The target is the bacterial protein ADP-ribosylation/crystallin J1.

Target sequence: MRHEPEALLLYRPVNQQELDLIAASGWLRFPPRLPEQPIFYPVLHEDHAARIARNWNVPYYGVGYVLRFAIDADYADTFPVQNVGLPGHNELWVPAEELAEFNRHIIGQIEVVSVFKAG

Starting minibinder sequence: SKYKNLMDKLRDIRKNQKLSPEVDKLIFELTDAYDITMEDDSLSEKEKDEKVKDAIKKAVHNLKIILKRLKKGNPDRKMVKILIELNEKALAQ

Computed backbone of the complex, before any changes:
Amino acid sequence: MRHEPEALLLYRPVNQQELDLIAASGWLRFPPRLPEQPIFYPVLHEDHAARIARNWNVPYYGVGYVLRFAIDADYADTFPVQNVGLPGHNELWVPAEELAEFNRHIIGQIEVVSVFKAG
Amino acid sequence: SKYKNLMDKLRDIRKNQKLSPEVDKLIFELTDAYDITMEDDSLSEKEKDEKVKDAIKKAVHNLKIILKRLKKGNPDRKMVKILIELNEKALAQ
Repeated sequence: MRHEPEALLLYRPVNQQELDLIAASGWLRFPPRLPEQPIFYPVLHEDHAARIARNWNVPYYGVGYVLRFAIDADYADTFPVQNVGLPGHNELWVPAEELAEFNRHIIGQIEVVSVFKAG
Repeated sequence: SKYKNLMDKLRDIRKNQKLSPEVDKLIFELTDAYDITMEDDSLSEKEKDEKVKDAIKKAVHNLKIILKRLKKGNPDRKMVKILIELNEKALAQ
């Protein structure tokens, strides 16, 4: 008999470099943060991720991908939810030092659900 | 809106300064929240100002979290402090 974890769906807008690292992991984990990147920010809503990918990632990096993944909901509840301007624009703020453990709670594979490109 | 000058300054900073991706994204999200709020015809001017004020407060909170996590000596700390001061001055007017 097996406990089925409750899953929370999360989203992340990423550039090509981060996507390539995720693909190299077998679509299993996000890459570690650089020293100047103290927080990992998955978002709770696909529309929010898409706005970031289209309107921020594309101008900044030339391309934006929206990723979707599931995580153990009880584990995710240990992180604060931060609102970044509007109701429904909610992110988990995962300290960079916690990302290795966060990755171990991902359920299944990380999936690409949208792609936005310049021009 | 009473916050338009702040938003114009923030957009100019994003255009003319090299911000770290994390900081640049946070400032983008603040100015995006402002734009969405100003386009919402269901809100009075007072309601728009209060929603934007709340968004600025949240941005200051989030910038302070970033500042705490940046190592002493990290060059990004100076710009993050400047962004906090700009937003706090706007809140005080």

Every structure described here, and every gain, loss or tie, is computed rather than measured.

What does E22D/D24N/K78E do to the starting binder? The modelled interaction gets weaker. In helix 2, D22 keeps the salt bridge to target R33 and trades a hydrogen bond with Q37 for one with Y41. N24 loses the aspartate's hydrogen bond to target W56 and its contact with Y60, while position 78 in helix 4 stays out of the interface. The losses at position 24 are a plausible cause, though this step does not isolate them.

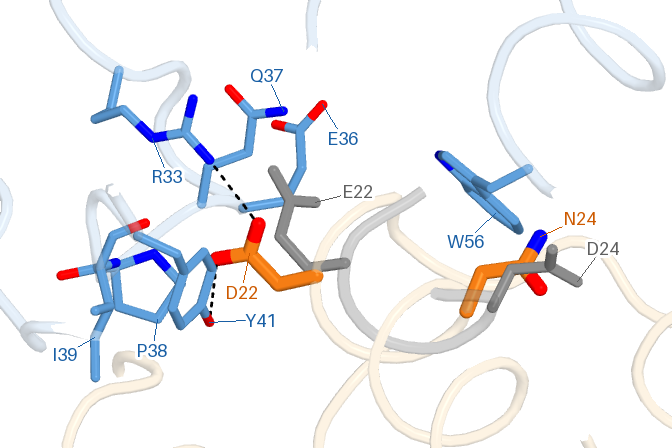
E22D and D24N near target R33, Q37, Y41 and W56, with old side chains gray, new ones orange and target residues blue. Only one of the repeated predictions is pictured each time, with dashes for its possible hydrogen bonds; only those that persist from model to model count as bonds in the text.

How does the starting binder respond to L26R, also in helix 2? It comes out ahead in the prediction. The leucine has no lasting contact with the target, whereas the arginine lies against target Y41 and forms a salt bridge with E91. A long side chain with a positive tip seems well suited to an aromatic ring beside an acid. L26R is carried forward in the parent sequence, the best design so far.

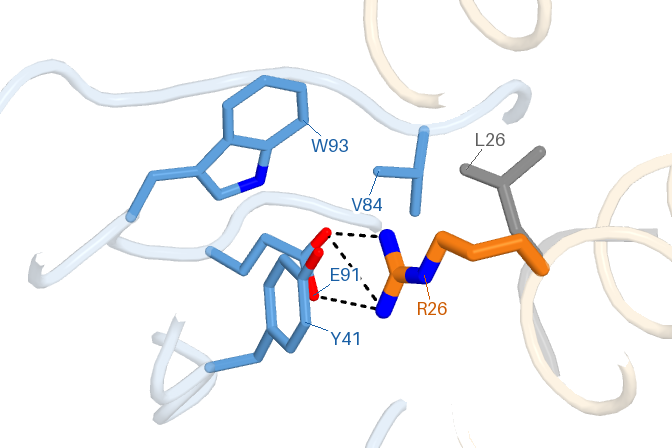
L26R beside target Y41, V84, E91 and W93.

What happens when helix 2 takes F28V/D32E/A33S? The calculation strongly disfavors it. Binder F28 rests against target N55 and W56, but valine reaches only W56. E32 touches target N55 in place of the aspartate's salt bridge with R51, and S33 only grazes target G85 and L86, where alanine sits closely. Any of these losses could contribute.

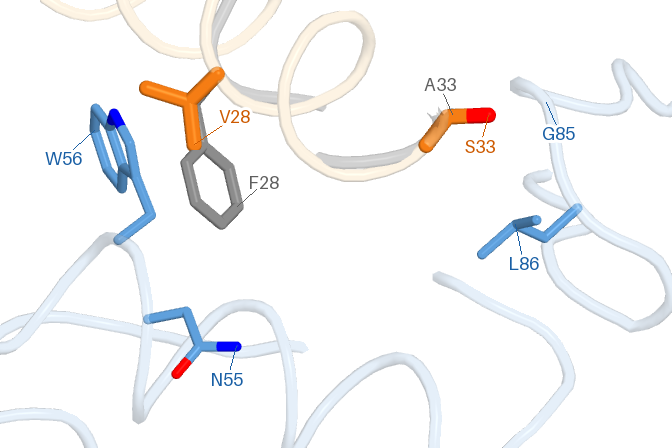
F28V and A33S with target N55, W56, G85 and L86.

Does D76E, in helix 4, move the prediction? The result is essentially unchanged, and the parent sequence stays. The aspartate only brushes target E36, and the glutamate finds no regular partner. Keeping the same charge at the edge of the interface probably alters little.

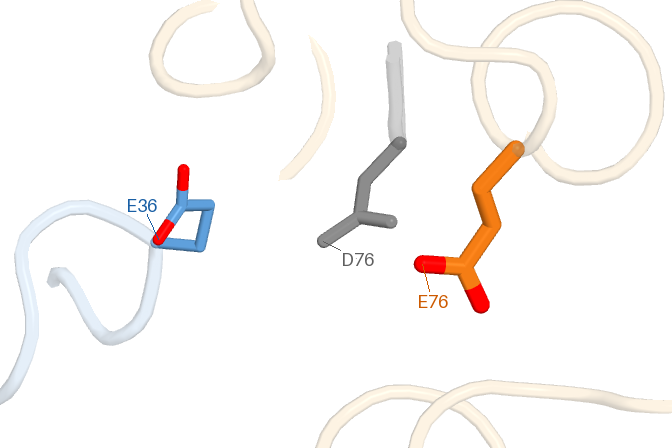
D76E near target E36.

Where does K18E/R26G/F28Y leave the binder? It falls far behind in the prediction. Glycine at position 26 gives up the contacts with target Y41 and E91, and may also loosen the helix. Y28 still lies against target N55 and W56, while loop residue 18 loses only a faint touch on target Y60. Removing the arginine is the most visible loss, but a cost from the other mutations cannot be excluded.

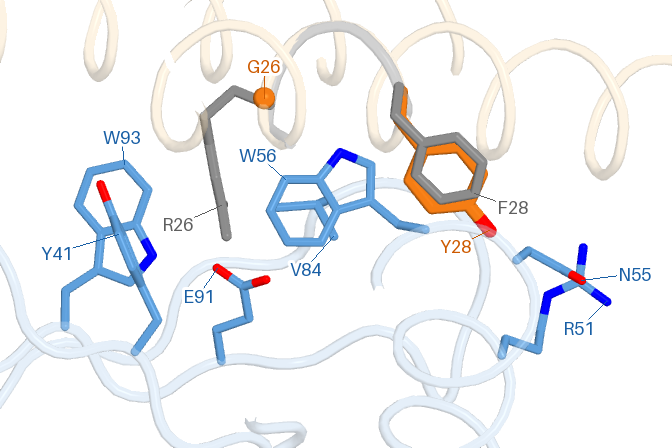
F28Y and R26G with target Y41, N55, W56 and E91.

What follows from F28V/D32G? The modelled interaction becomes much weaker. Valine again keeps target W56 but loses N55, and glycine cannot form the salt bridge to target R51. Helix 3 picks up contacts with target N83, G85 and W93, which evidently do not make up for smaller side chains in the middle of helix 2.

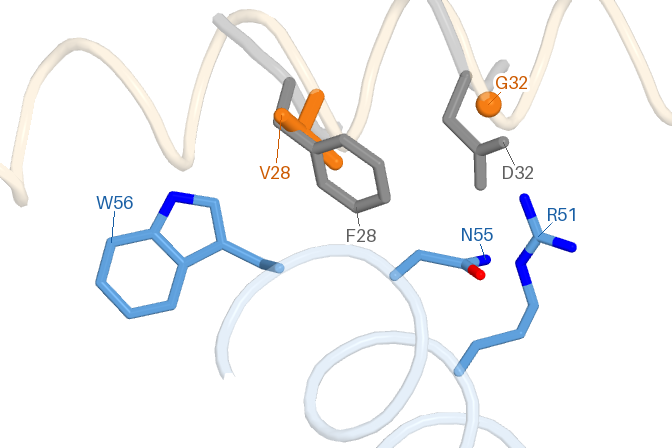
F28V and D32G facing target R51, N55 and W56.

How does R26I compare with the parent sequence? It is disfavored by the calculation. Isoleucine hardly reaches target Y41 and has no charge to pair with E91. Since both leucine and isoleucine trail arginine here, the position appears to need reach and positive charge more than hydrophobic bulk.

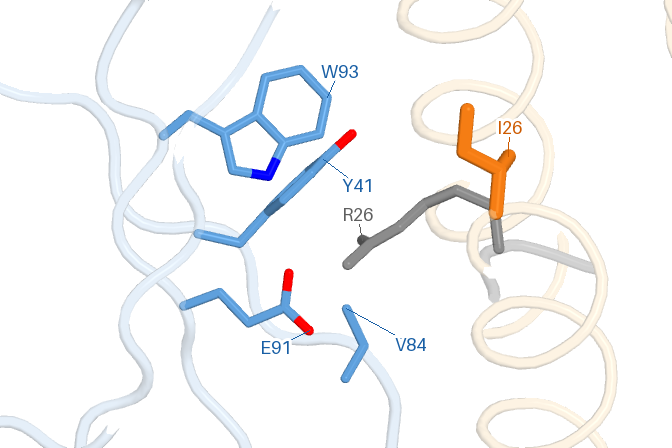
R26I beside target Y41, V84, E91 and W93.

What is the effect of F28T on its own? The variant comes out far behind in the prediction. It cannot be placed reliably on the target, so its contacts are unknown. Threonine is small, polar and a poor helix former, and it probably cannot replace the broad ring that F28 lays against target N55 and W56.

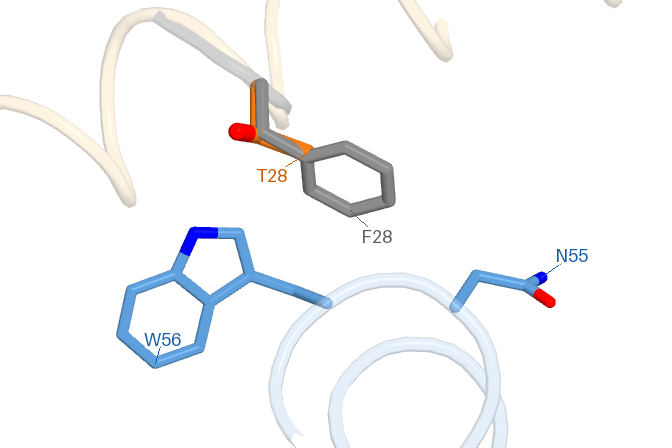
F28T near target N55 and W56, with the variant superimposed on the parent sequence's pose.

Which way does E29Q/N74S shift the result? The modelled interaction gets stronger. In helix 2, E29 hydrogen bonds to target H48 and touches I52, but it also holds a negative charge close to target E91. Neutral glutamine gives up those contacts and hydrogen bonds to E91 instead. Loop residue 74 merely loses a glancing contact with target E36, while helix 3 gains contacts with target N83, G85 and W93. Relief of charge repulsion is a likely explanation, although the mutations are not tested apart. Both enter the parent sequence.

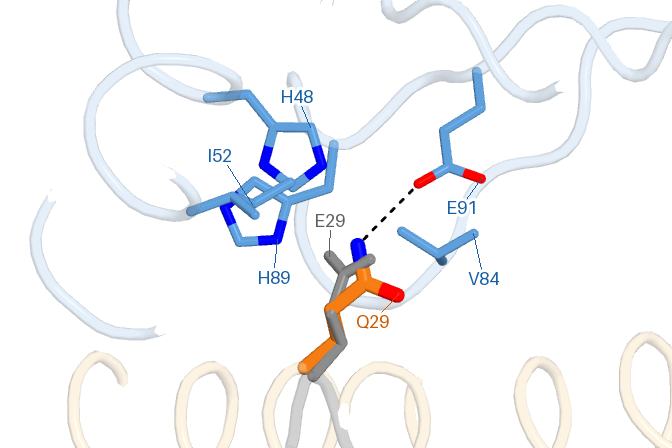
E29Q among target H48, I52, V84, H89 and E91.

What does the calculation make of A33T/I36E/N62D, spread over helices 2 and 3? It disfavors the combination by a wide margin. E36 adds a salt bridge to target R51 and a hydrogen bond to H89, but T33 loses alanine's fit against target G85 and L86, and D62 loses the hydrogen bond to the backbone of target N83. Binder E22 and Q29 also part from target R33 and E91, respectively. Attractive new contacts at one position can evidently be outweighed by changes elsewhere.

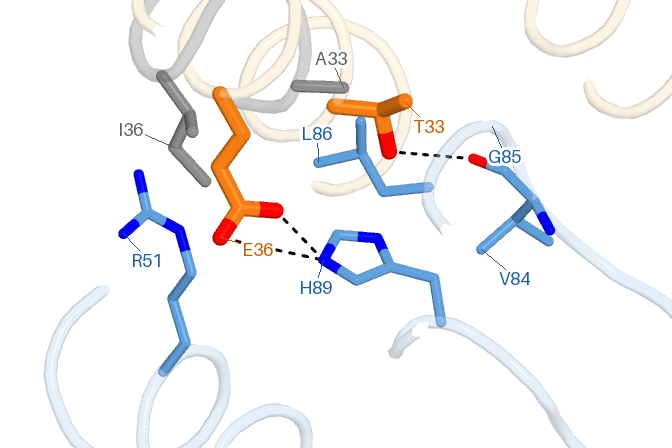
I36E and A33T with target R51, V84, G85, L86 and H89.

How does R14L, in helix 1, fare? It comes out behind in the prediction. The arginine only skims target W56, and the leucine makes no consistent contact, so the contacts do not explain this result.

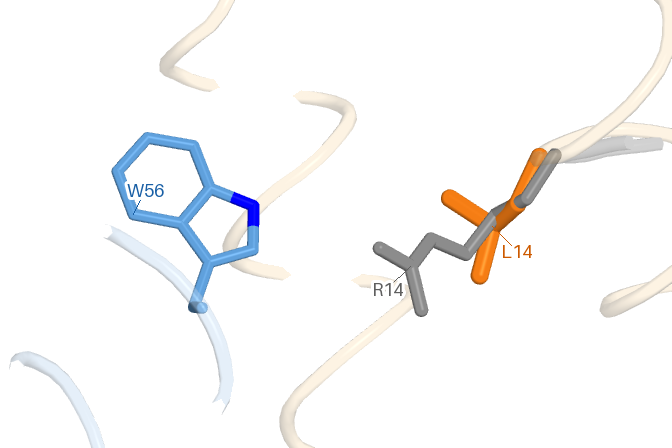
R14L near target W56.

What comes of Q29L/K58N/D76S? This step is favored by the calculation. L29 exchanges the hydrogen bond to target E91 for nonpolar contact with target I52 and V84. In helix 3, N58 touches and hydrogen bonds to target N83 as the lysine does, and position 76 remains off the interface. The backbone hydrogen bond between binder L19 and target Y60 is lost. Leucine's fit against a hydrophobic patch plausibly explains the gain, though the other mutations may share in it. All three join the parent sequence.

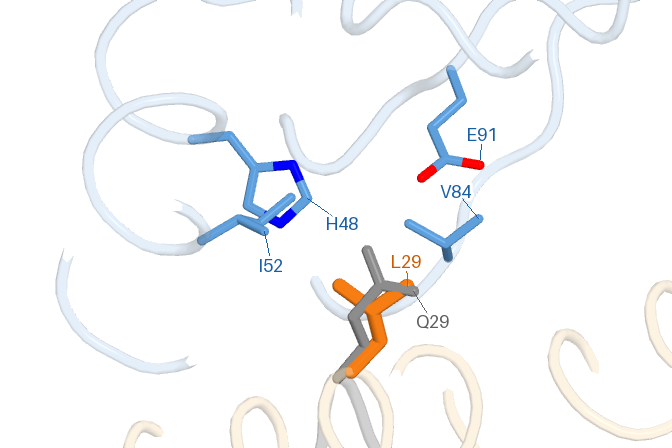
Q29L among target H48, I52, V84 and E91.

What if E22N removes a negative charge near the start of helix 2? The prediction stays about level, and the mutation is not kept. Asparagine loses the salt bridge to target R33 and the contact with Q37, but hydrogen bonds to target Y41, and the backbone bond between binder L19 and target Y60 returns. These changes may roughly cancel.

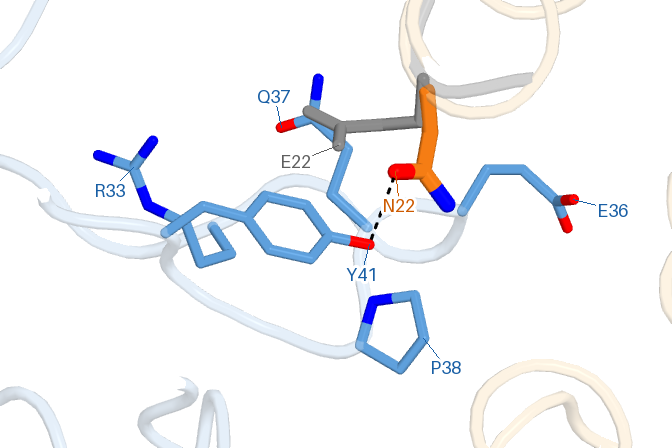
E22N near target R33, Q37 and Y41.

How does F28S/A33K/I65L affect the modelled interaction? It becomes far weaker. Binder F28 now spans target I52, N55 and W56, whereas serine scarcely meets W56. K33 stays against target G85 and L86 and adds a hydrogen bond to the G85 backbone, while residue 65 in helix 3 shifts from target W93 to I39. Loss of the ring would fit the result for F28T, but it need not be the only cause.

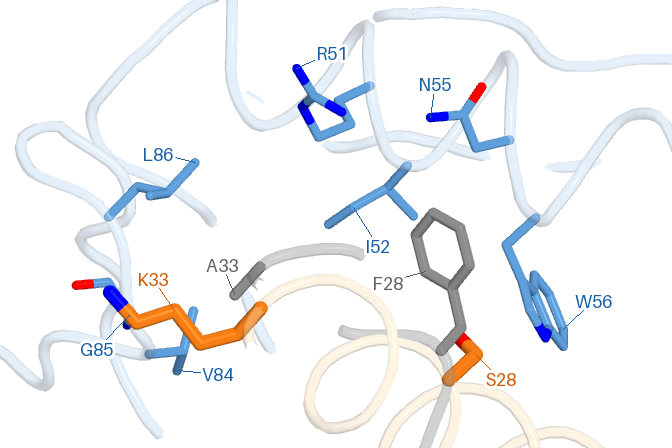
A33K and F28S with target I52, N55, W56, G85 and L86.

Where does R69Y, at the end of helix 3, place the design? It roughly ties with the parent sequence in the prediction, and R69 stays. Tyrosine keeps contact with target P38 and I39 but loses P95 and the salt bridge to E97. A ring lying against proline and isoleucine may compensate, or the salt bridge may contribute little.

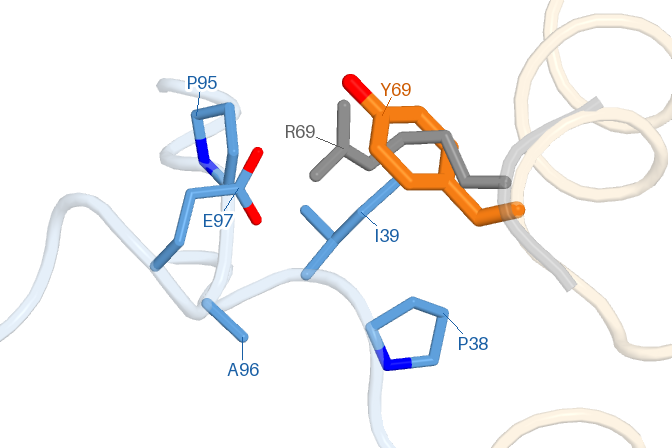
R69Y beside target P38, I39, P95 and E97.

What does E22D do when it comes alone? The calculation shows no real preference, so E22 remains. The shorter acid keeps both the salt bridge to target R33 and the contact with Q37. This suggests that D24N or K78E accounts for the setback in the first step, although the parent sequence has changed since then.

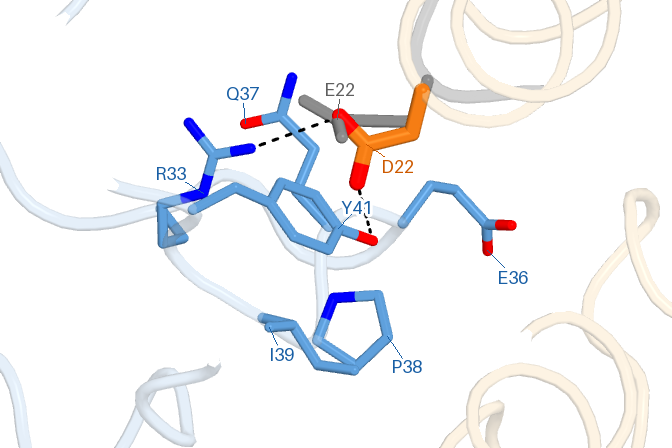
E22D near target R33, Q37 and Y41.

And how does L19F, in the loop before helix 2, turn out? The modelled interaction holds about steady, and L19 is retained. Both side chains make only marginal contact with target Y60, so the larger ring seems to find no additional surface to cover.

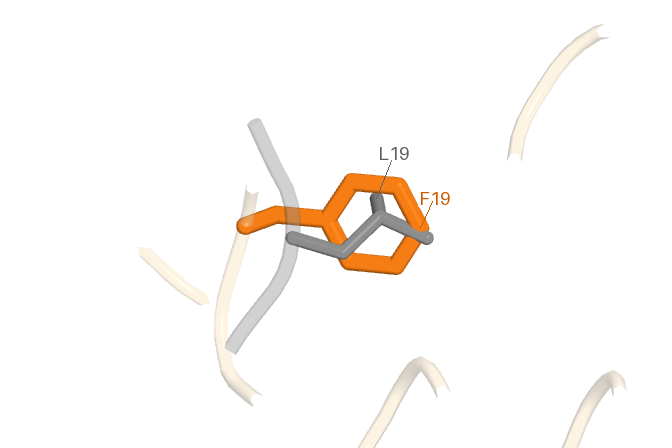
L19F, with no target residue close enough to be drawn.

What results from D24Y/D32E/R69W? The variant lands far behind in the prediction. Y24 touches target W56 but lacks the aspartate's hydrogen bond to it and the contact with Y60. Nearby, binder P21 comes away from target W56 and Y60, and binder E22 loses its salt bridge to target R33. By comparison, E32 still pairs with target R51, and W69 still covers target P38, I39 and P95, though without the salt bridge to E97. Disruption around position 24 is a reasonable suspect, but no mutation can be blamed alone.

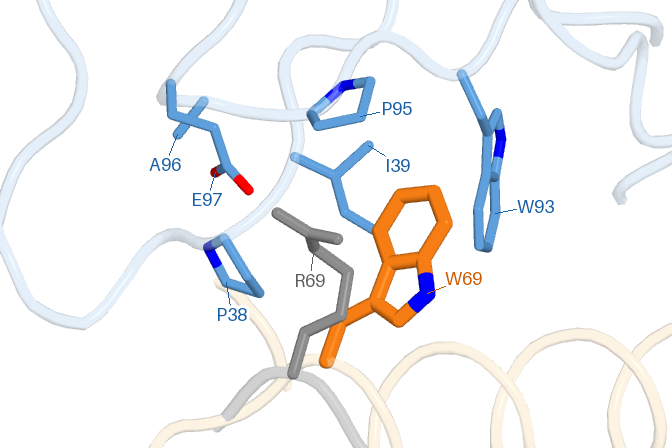
R69W beside target P38, I39, W93, P95 and E97.

The best design overall is the one produced by Q29L/K58N/D76S. It differs from the starting binder by L26R/E29L/K58N/N74S/D76S, comes out far ahead of it in the prediction, and has a confidently modelled interface.

Final sequence: SKYKNLMDKLRDIRKNQKLSPEVDKRIFLLTDAYDITMEDDSLSEKEKDEKVKDAIKNAVHNLKIILKRLKKGSPSRKMVKILIELNEKALAQ

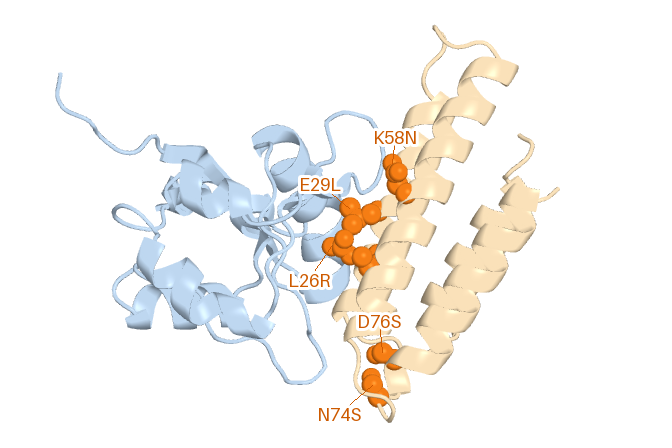
The whole final complex, with the target pale blue, the binder pale orange and the side chains that differ from the start as orange spheres.

Against this target, the predictions favor a binder whose helix 2 carries much of the interface. They prefer phenylalanine at position 28 against target I52, N55 and W56, and arginine at 26 reaching target Y41 and E91. At 29 they favor designs with an uncharged residue, best of all leucine against target I52 and V84. With less certainty, because these positions change only in combination, they support aspartate at 24 for target W56, an acid at 32 for target R51, and a small alanine at 33 against target G85 and L86.

In helix 3 of the favored design, N58 and N62 hydrogen bond to target N83, while I65 and I66 rest on target W93. There is some latitude elsewhere on the binder: position 69 accepts arginine or tyrosine, 22 accepts glutamate, aspartate or asparagine, and 19 and 76 tolerate the changes tried. The predictions argue against shrinking F28, replacing R26 with an aliphatic residue or putting leucine at 14, and, more tentatively, against an acid at 29 beside target E91.